The starting design was a 115-residue nanobody (VHH) directed at a HicB-like antitoxin domain-containing protein from the Parcubacteria group.

Target sequence: MKKTYHIKTKYGTFGVIIWYDRADKAYLVRVPSLDNAATFGSSLADAKRMAADLIELLCVVAFDKGKIVIDDERRVFGRSKFARTTGVAELIA

Starting nanobody: QLQLVESGGGLVQAGGSMRLSCAASRNIILYTMGWHRQAPGKQRELVAKIFRERPNYADSVKGRFTISRDNTKNTVYLQMNSLKVEDTAVYYCAAFDNLKAERYWGQGTQVTVSS

Folding the sequences together gives this model.
């Protein structure tokens, strides 16, 4: 059964979908707002940790490319140099 | 296609140590890397995995095995200490592509622990 969790990270809160896959014997993870990026864990708790780590890495990659991140609570994150241009940030889904 | 090549397996006496290596054909920074093993007649099981700097271990190997990665060499290691006969298995390197949700496997390396 797939369930949605809200994962808090230093770059915001993101909804993730987690379910147990009997074939893989793992908890599979999808992050819809970050291009359906995927990871997995050996337990639900591990899957949540893996999701947080993946989200943070993808955010850092986006910041290195001069983009900002808007989390699922519509909060804006970025490097201070980019996050303060005009006071409005470009949406990254 | 990501290619994974394991090395370092072989025969070792119980209580001994062995280090496995897994060379990847490309940059592994966005992959979750891991080691699995399959003993005869058993299902393949996760031994250890690592994403960024966060390792995770199966209970049966915790405290005895250490996974590490060198992203500049695109290589993952498994240091196995205090080896037991029940650690005998084919060890597979695995990579999980976090963007494509695809898993890649090496061909495996045999580890045999004799008493």
């Amino acid at each position: 059964m797939k369930k949605t969790y809200h994962i808090k990270t230093k770059y915001g809160t993101f909804g993730v979908i987690i379910w147990y896959d009997r074939a893989d014997k793992a908890y599979l993870v999808r992050v819809p707002s970050l291009d359906n990026a995927a990871t997995f864990g050996s337990s639900l708790a591990d899957a949540k940790r893996m999701a947080a780590d993946l989200i943070e890495l993808l955010c850092v990659v986006a910041f290195d490319k001069g983009k900002i991140v808007i989390d699922d609570e519509r909060r804006v994150f970025g490097r201070s140099k980019f996050a303060r241009t005009t006071g409005v940030a470009e949406l990254i889904a | 296609q990501l290619q994974l090549v394991e090395s370092g397996g072989g025969l070792v006496q119980a209580g001994g140590s062995m280090r496995l290596s897994c060379a990847a054909s490309r940059n592994i920074i966005l992959y979750t890397m891991g080691w699995h093993r399959q003993a005869p007649g058993k299902q393949r099981e996760l031994v250890a995995k690592i994403f960024r700097e966060r390792p995770n271990y199966a209970d049966s190997v915790k405290g005895r095995f250490t996974i590490s990665r060198d992203n500049t060499k695109n290589t993952v290691y498994l240091q196995m200490n205090s080896l037991k006969v029940e650690d005998t298995a084919v060890y597979y390197c695995a990579a999980f592509d976090n963007l494509k949700a695809e898993r890649y496997w090496g061909q495996g390396t045999q580890v045999t622990v004799s008493s």

Residues are numbered sequentially along each chain, not by an antibody scheme. All structures were computed, and each effect on binding reflects how a predicted interface was rated rather than a measurement.

The nanobody sat across a target strand and a neighbouring helix. Its CDR3 residues Phe96 and Asn98 lay along the strand, from target Ala38 to Phe40. In CDR2, Phe51 rested on helical target residues Met50, Asp53, Leu54 and Leu57, while Lys49 and Arg54 formed salt bridges with target Asp46 and Asp53, respectively. All substitutions were made in the nanobody, and each mutant was built on and compared with the current lead, initially this design.

Isoleucine in place of Lys49 in CDR2 was predicted to weaken binding. The lysine had lain against target Phe40 and Met50 while pairing with Asp46, and the mutant could not be placed on the target with confidence. A shorter, branched hydrocarbon probably could not replace that combination of reach and charge.

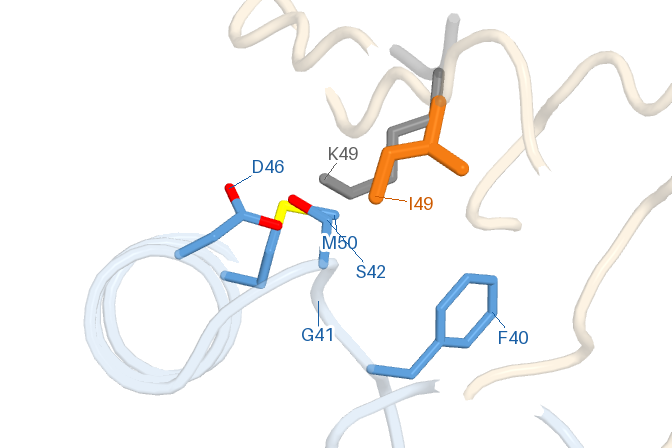
Isoleucine (orange) in place of Lys49 (gray), with target Phe40, Asp46 and Met50 in blue. In every panel, a dashed line is a polar contact in that particular model; some don't hold up in repeat predictions, and the text doesn't count them.

With aspartate in place of Asn56 in CDR2, predicted binding was greatly improved. A hydrogen bond to target Asp46 gave way to one with target Ser42. The new carboxylate also lay near the like charge of Asp46, so the contacts did not readily explain so large a gain. This mutant became the current lead.

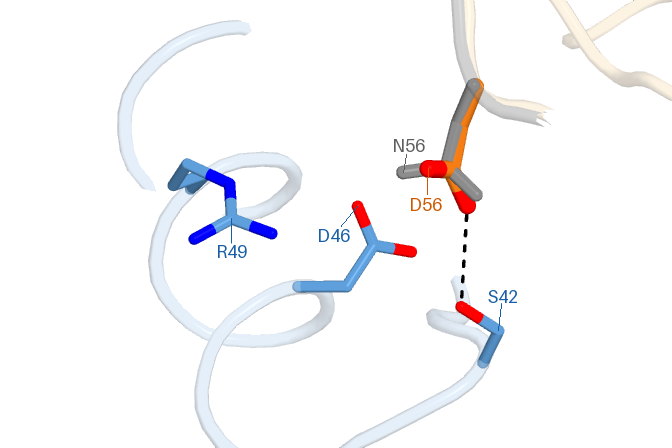
Aspartate in place of Asn56, with target Ser42, Asp46 and Arg49.

Tyrosine in place of Phe96 in CDR3 was predicted to be damaging. Both rings covered target Ala38, Thr39 and Phe40, so no lost contact accounted for the result. The added hydroxyl may have been costly to bury against the strand without a hydrogen-bonding partner.

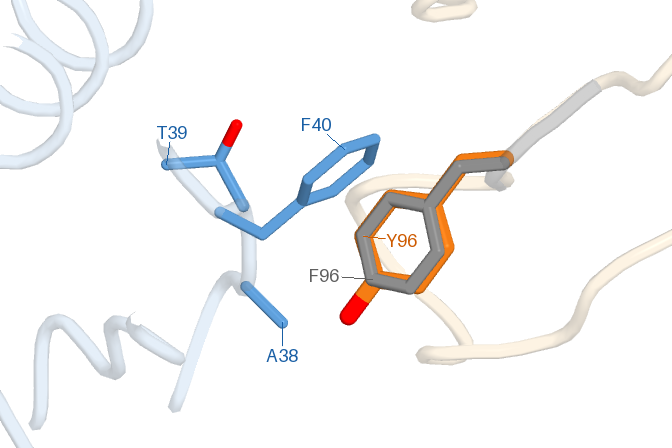
Tyrosine in place of Phe96, beside target Ala38, Thr39 and Phe40.

Arginine in place of Ile29 in CDR1, together with glutamine in place of Leu99 in CDR3, was predicted to strengthen binding. Whereas the isoleucine had only grazed target Leu57, the arginine lay against it and formed a salt bridge with target Asp64. Position 99 traded a faint contact with target Leu58 for another with Asn36. The new charge pair was a plausible contributor, although neither substitution was tested alone. Both were carried forward.

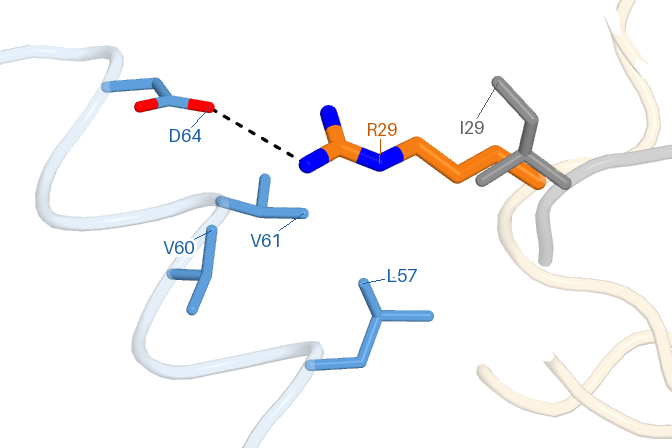
Arginine in place of Ile29, with target Leu57, Val60, Val61 and Asp64.

A mutant with tyrosine in place of Thr32 in CDR1 and valine in place of Lys49 was predicted to impair binding severely. Both original residues had contacted target Phe40, and no reliable binding mode emerged without them. A bulky ring may have crowded this patch, while valine could not maintain the salt bridge to target Asp46.

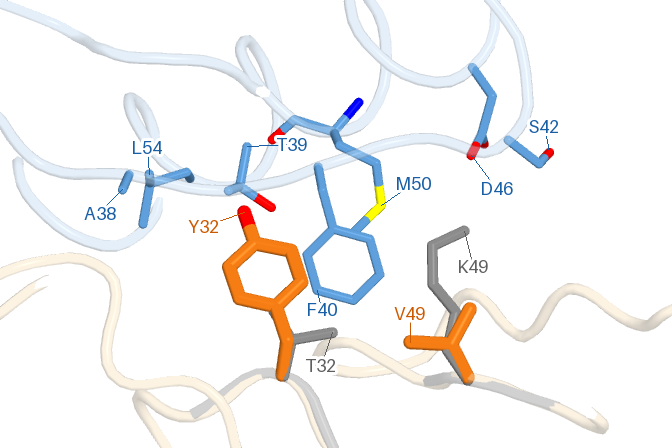
Tyrosine in place of Thr32 and valine in place of Lys49, overlaid on the earlier design's pose, with target Phe40, Asp46 and Met50.

Predicted binding was sharply reduced by asparagine in place of Lys49 combined with leucine in place of Asp56. The nanobody's position became uncertain, leaving no new contacts to interpret. The pair removed the groups that had engaged target Asp46 and Ser42, and the short, polar asparagine was probably a poor cover for target Phe40 and Met50.

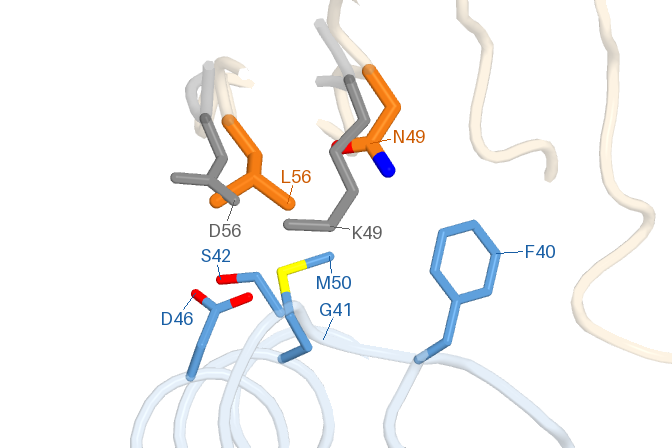
Asparagine in place of Lys49 and leucine in place of Asp56, with target Phe40, Ser42, Asp46 and Met50.

Tyrosine in place of Phe96, now with valine in place of Ala101 in the same loop, was predicted to be highly damaging. The tyrosine kept target Phe40 but lost Ala38 and Thr39. The valine pressed on target Arg30, which alanine had only brushed, and nanobody Arg29 left target Leu57. Two enlarged side chains may have kept CDR3 from settling on the strand.

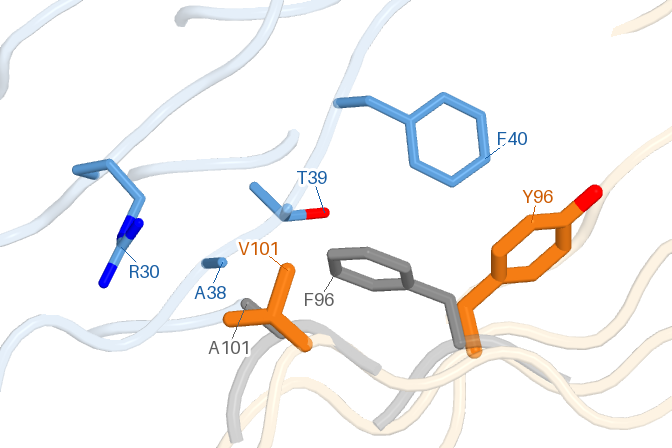
Tyrosine in place of Phe96 and valine in place of Ala101, with target Arg30, Ala38, Thr39 and Phe40.

Serine in place of Asp56 left predicted binding essentially unchanged. The hydrogen bond to target Ser42 disappeared, and serine made only marginal contact with target Asp46. Relief of charge repulsion may have offset the lost bond, or the bond may have mattered little. The current lead kept its aspartate.

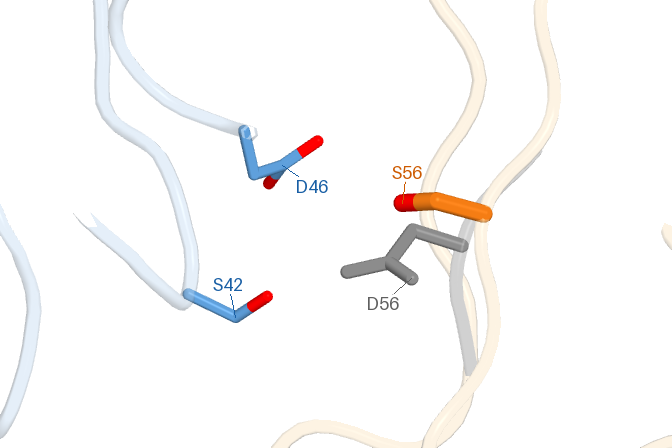
Serine in place of Asp56, near target Ser42 and Asp46.

Tryptophan in place of Ala101 was predicted to weaken binding markedly. Alanine had scarcely reached target Arg30 and Ala38, whereas the indole lay against both and against target Trp19 and Leu28. Meanwhile, nanobody Arg29 lost its packing with target Leu57. The added contact evidently brought no net benefit, perhaps because accommodating the large ring strained the fit elsewhere.

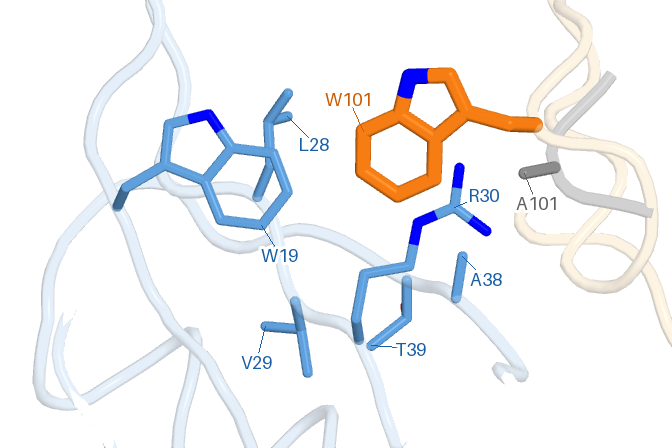
Tryptophan in place of Ala101, with target Trp19, Leu28, Arg30 and Ala38.

Glutamine in place of Arg52 in CDR2 and serine in place of Gln99 were together predicted to be tolerated. Position 52 kept target Leu57 but gave up its packing and hydrogen bond with Asp53, and position 99 remained peripheral. Nanobody Arg29 lost target Leu57 and Asp64, and nanobody Asn98 lost a hydrogen bond to target Ala38. New contacts of nanobody Thr32 with target Met50 and nanobody Arg103 with target Asp24 may have compensated. Neither substitution was kept.

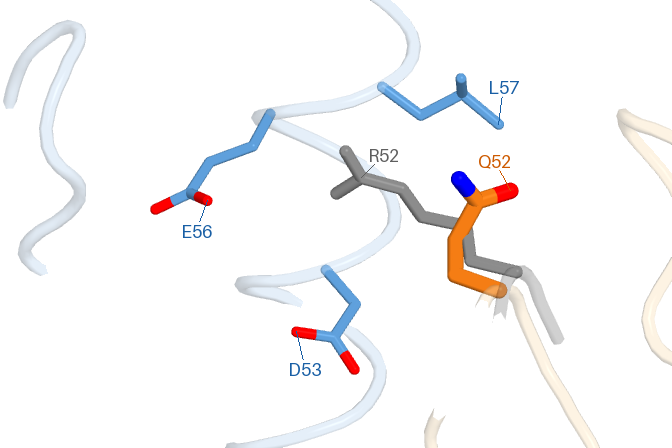
Glutamine in place of Arg52, with target Asp53, Glu56 and Leu57.

With isoleucine in place of Arg29 and histidine in place of Phe96, predicted binding was greatly reduced. No dependable arrangement of the complex was found. The reversion removed the charge that had paired with target Asp64, and the smaller, more polar histidine probably suited target Ala38 to Phe40 less well than a phenyl ring. Their separate shares could not be assigned.

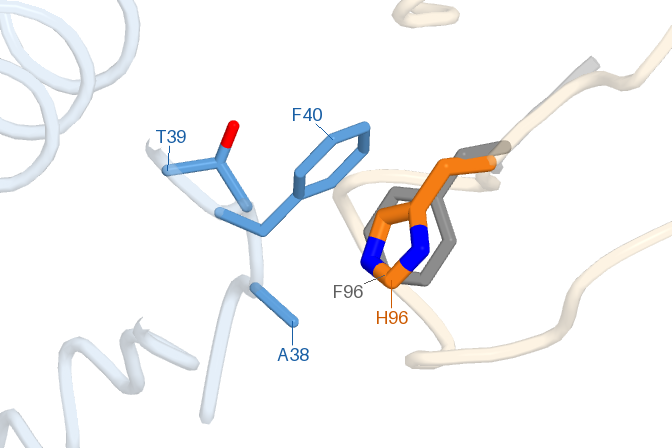
Histidine in place of Phe96, with target Ala38, Thr39 and Phe40.

Asparagine in place of Arg52, paired with leucine in place of Phe96, was predicted to impair binding. Leucine retained the contacts with the target strand, but asparagine had no lasting hold on target Asp53 or Leu57, and the bridge from nanobody Arg29 to target Asp64 broke. Nanobody Leu30 and Gln99 gained packing with target Leu58, and nanobody Thr32 a hydrogen bond to target Thr39, apparently without making up the difference.

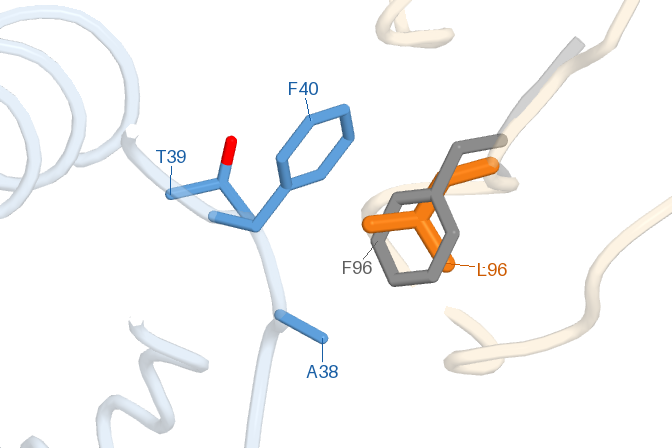
Leucine in place of Phe96, beside target Ala38, Thr39 and Phe40.

Leucine in place of Arg52 was predicted to be tolerated but was not adopted. It preserved packing with target Leu57 while giving up Asp53. As in the glutamine mutant, nanobody Arg29 disengaged while Thr32 and Arg103 picked up target Met50 and Asp24, respectively. Reaching Leu57 thus appeared more relevant at position 52 than carrying a charge.

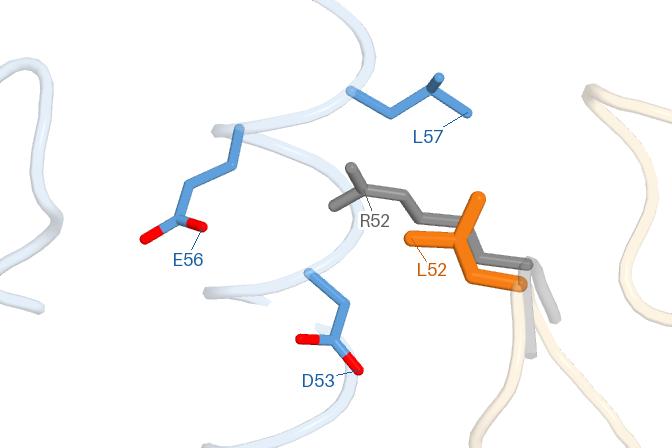
Leucine in place of Arg52, with target Asp53, Glu56 and Leu57.

Serine in place of Asn98 in CDR3 was predicted to be advantageous. Like asparagine, it paired backbone to backbone with target Ala38, made a further hydrogen bond to that backbone and touched target Leu54. Nanobody Gln99 gained packing with target Leu58, while nanobody Arg29 lost target Leu57. The local contacts did not explain the gain, though a smaller side chain may have let the loop sit more comfortably. This mutant became the current lead.

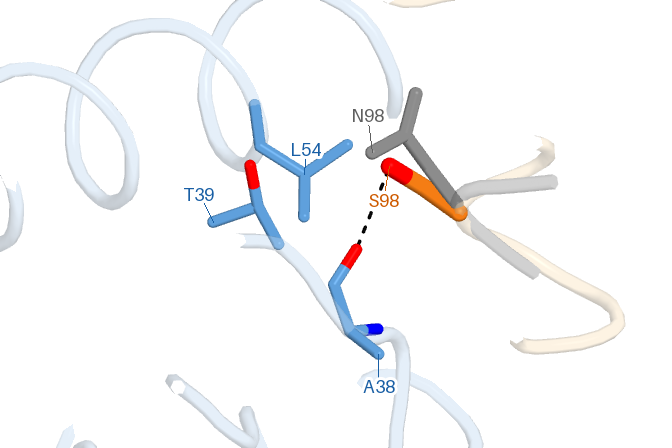
Serine in place of Asn98, with target Ala38, Thr39 and Leu54.

Predicted binding was about the same with serine in place of Arg103 in CDR3. In the current lead the arginine leaned on target Phe40, whereas serine made no persistent contact. That packing was probably dispensable because nanobody Thr32, Lys49 and Phe96 also surrounded the ring. Arginine was retained.

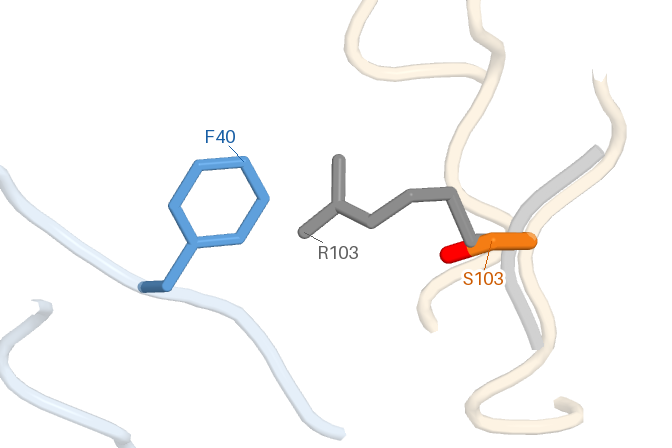
Serine in place of Arg103, near target Phe40.

The combination of isoleucine in place of Thr32 and aspartate in place of Ser98 was predicted to be severely damaging. The complex could no longer be modelled with confidence. Isoleucine added bulk where threonine had met target Phe40 and Met50, and aspartate brought a charge to a site between the target's Ala38 backbone and nonpolar Leu54. Either could have been responsible.

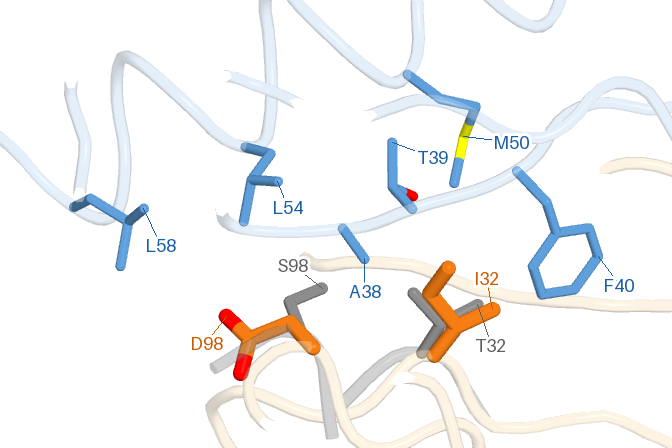
Aspartate in place of Ser98 and isoleucine in place of Thr32, with target Ala38, Phe40, Met50 and Leu54.

Threonine in place of Ser98 was predicted to be neutral. It kept the backbone pairing with target Ala38 and the contact with Leu54, but not the additional hydrogen bond, which therefore seemed inessential. Nanobody Arg29 regained target Leu57 as nanobody Gln99 released target Leu58. Serine stayed in the current lead.

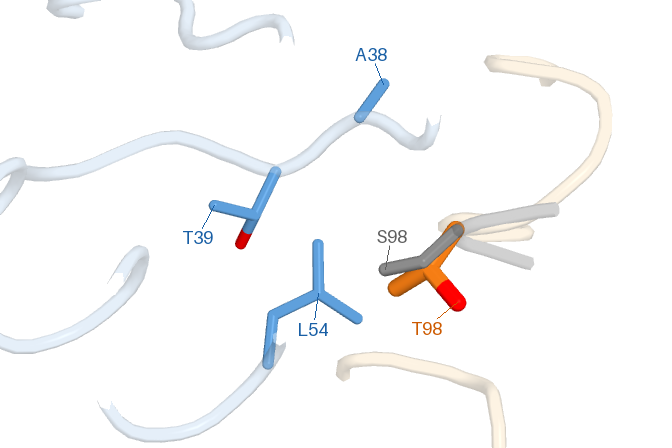
Threonine in place of Ser98, with target Ala38, Thr39 and Leu54.

Phenylalanine in place of Arg54 in CDR2 was predicted to weaken binding greatly. The arginine had formed a salt bridge with target Asp53 while lying against target Arg49, despite their like charges. The phenyl ring merely rested on Asp53, the nanobody shifted, and its Gln99 lost target Leu58. The charge pair had probably helped to fix the nanobody's position on the helix.

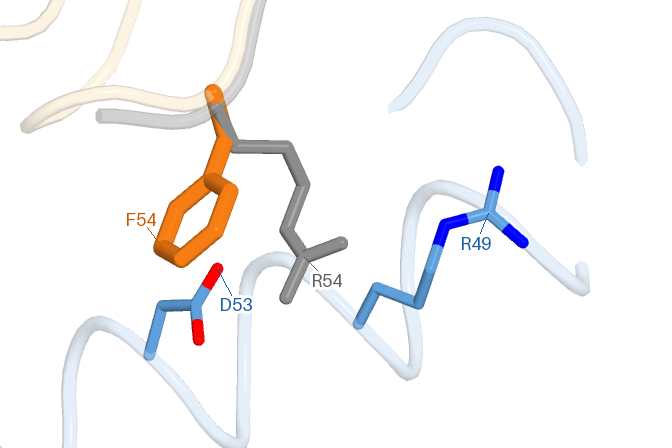
Phenylalanine in place of Arg54, with target Arg49 and Asp53.

The best design overall carried arginine in place of Ile29, aspartate in place of Asn56, serine in place of Asn98 and glutamine in place of Leu99. Its interface was modelled with confidence, and predicted binding was greatly improved over the start.

Final nanobody: QLQLVESGGGLVQAGGSMRLSCAASRNIRLYTMGWHRQAPGKQRELVAKIFRERPDYADSVKGRFTISRDNTKNTVYLQMNSLKVEDTAVYYCAAFDSQKAERYWGQGTQVTVSS

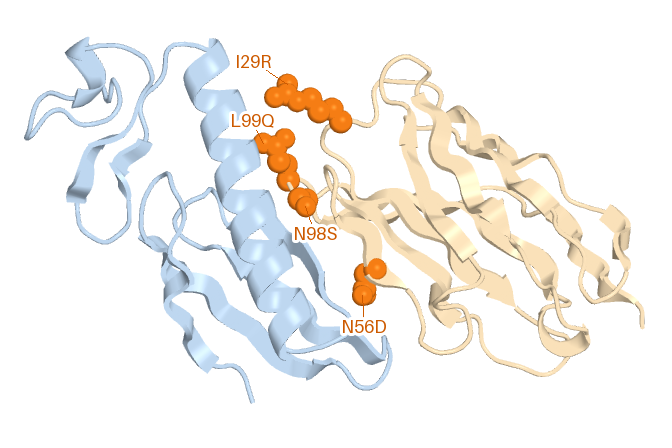
The final complex, with the target in pale blue, the nanobody in pale orange and the side chains that differ from the start as orange spheres.

Taken together, the predictions favored a binder that covered the target's nonpolar Phe40, Met50, Leu54 and Leu57 and set positive charges against the flanking aspartates. On the nanobody, this meant lysine at 49 for target Asp46, arginine at 54 for target Asp53, phenylalanine at 96 on the strand, and a small hydroxyl residue, serine or threonine, at 98 beside target Ala38. Nanobody Phe51 was central but never varied. Aspartate or serine suited position 56, and Arg29, facing target Asp64, was favored together with Gln99. Position 52 accepted arginine, glutamine or leucine, all of which reached target Leu57, and position 103 tolerated serine.

The predictions argued against removing the charge at 49 or 54, adding a hydroxyl to the ring at 96, or placing bulk at 101. Larger residues at 32, leucine at 56, histidine or leucine at 96, asparagine at 52 and aspartate at 98 were also disfavored, although each was seen only in a double mutant.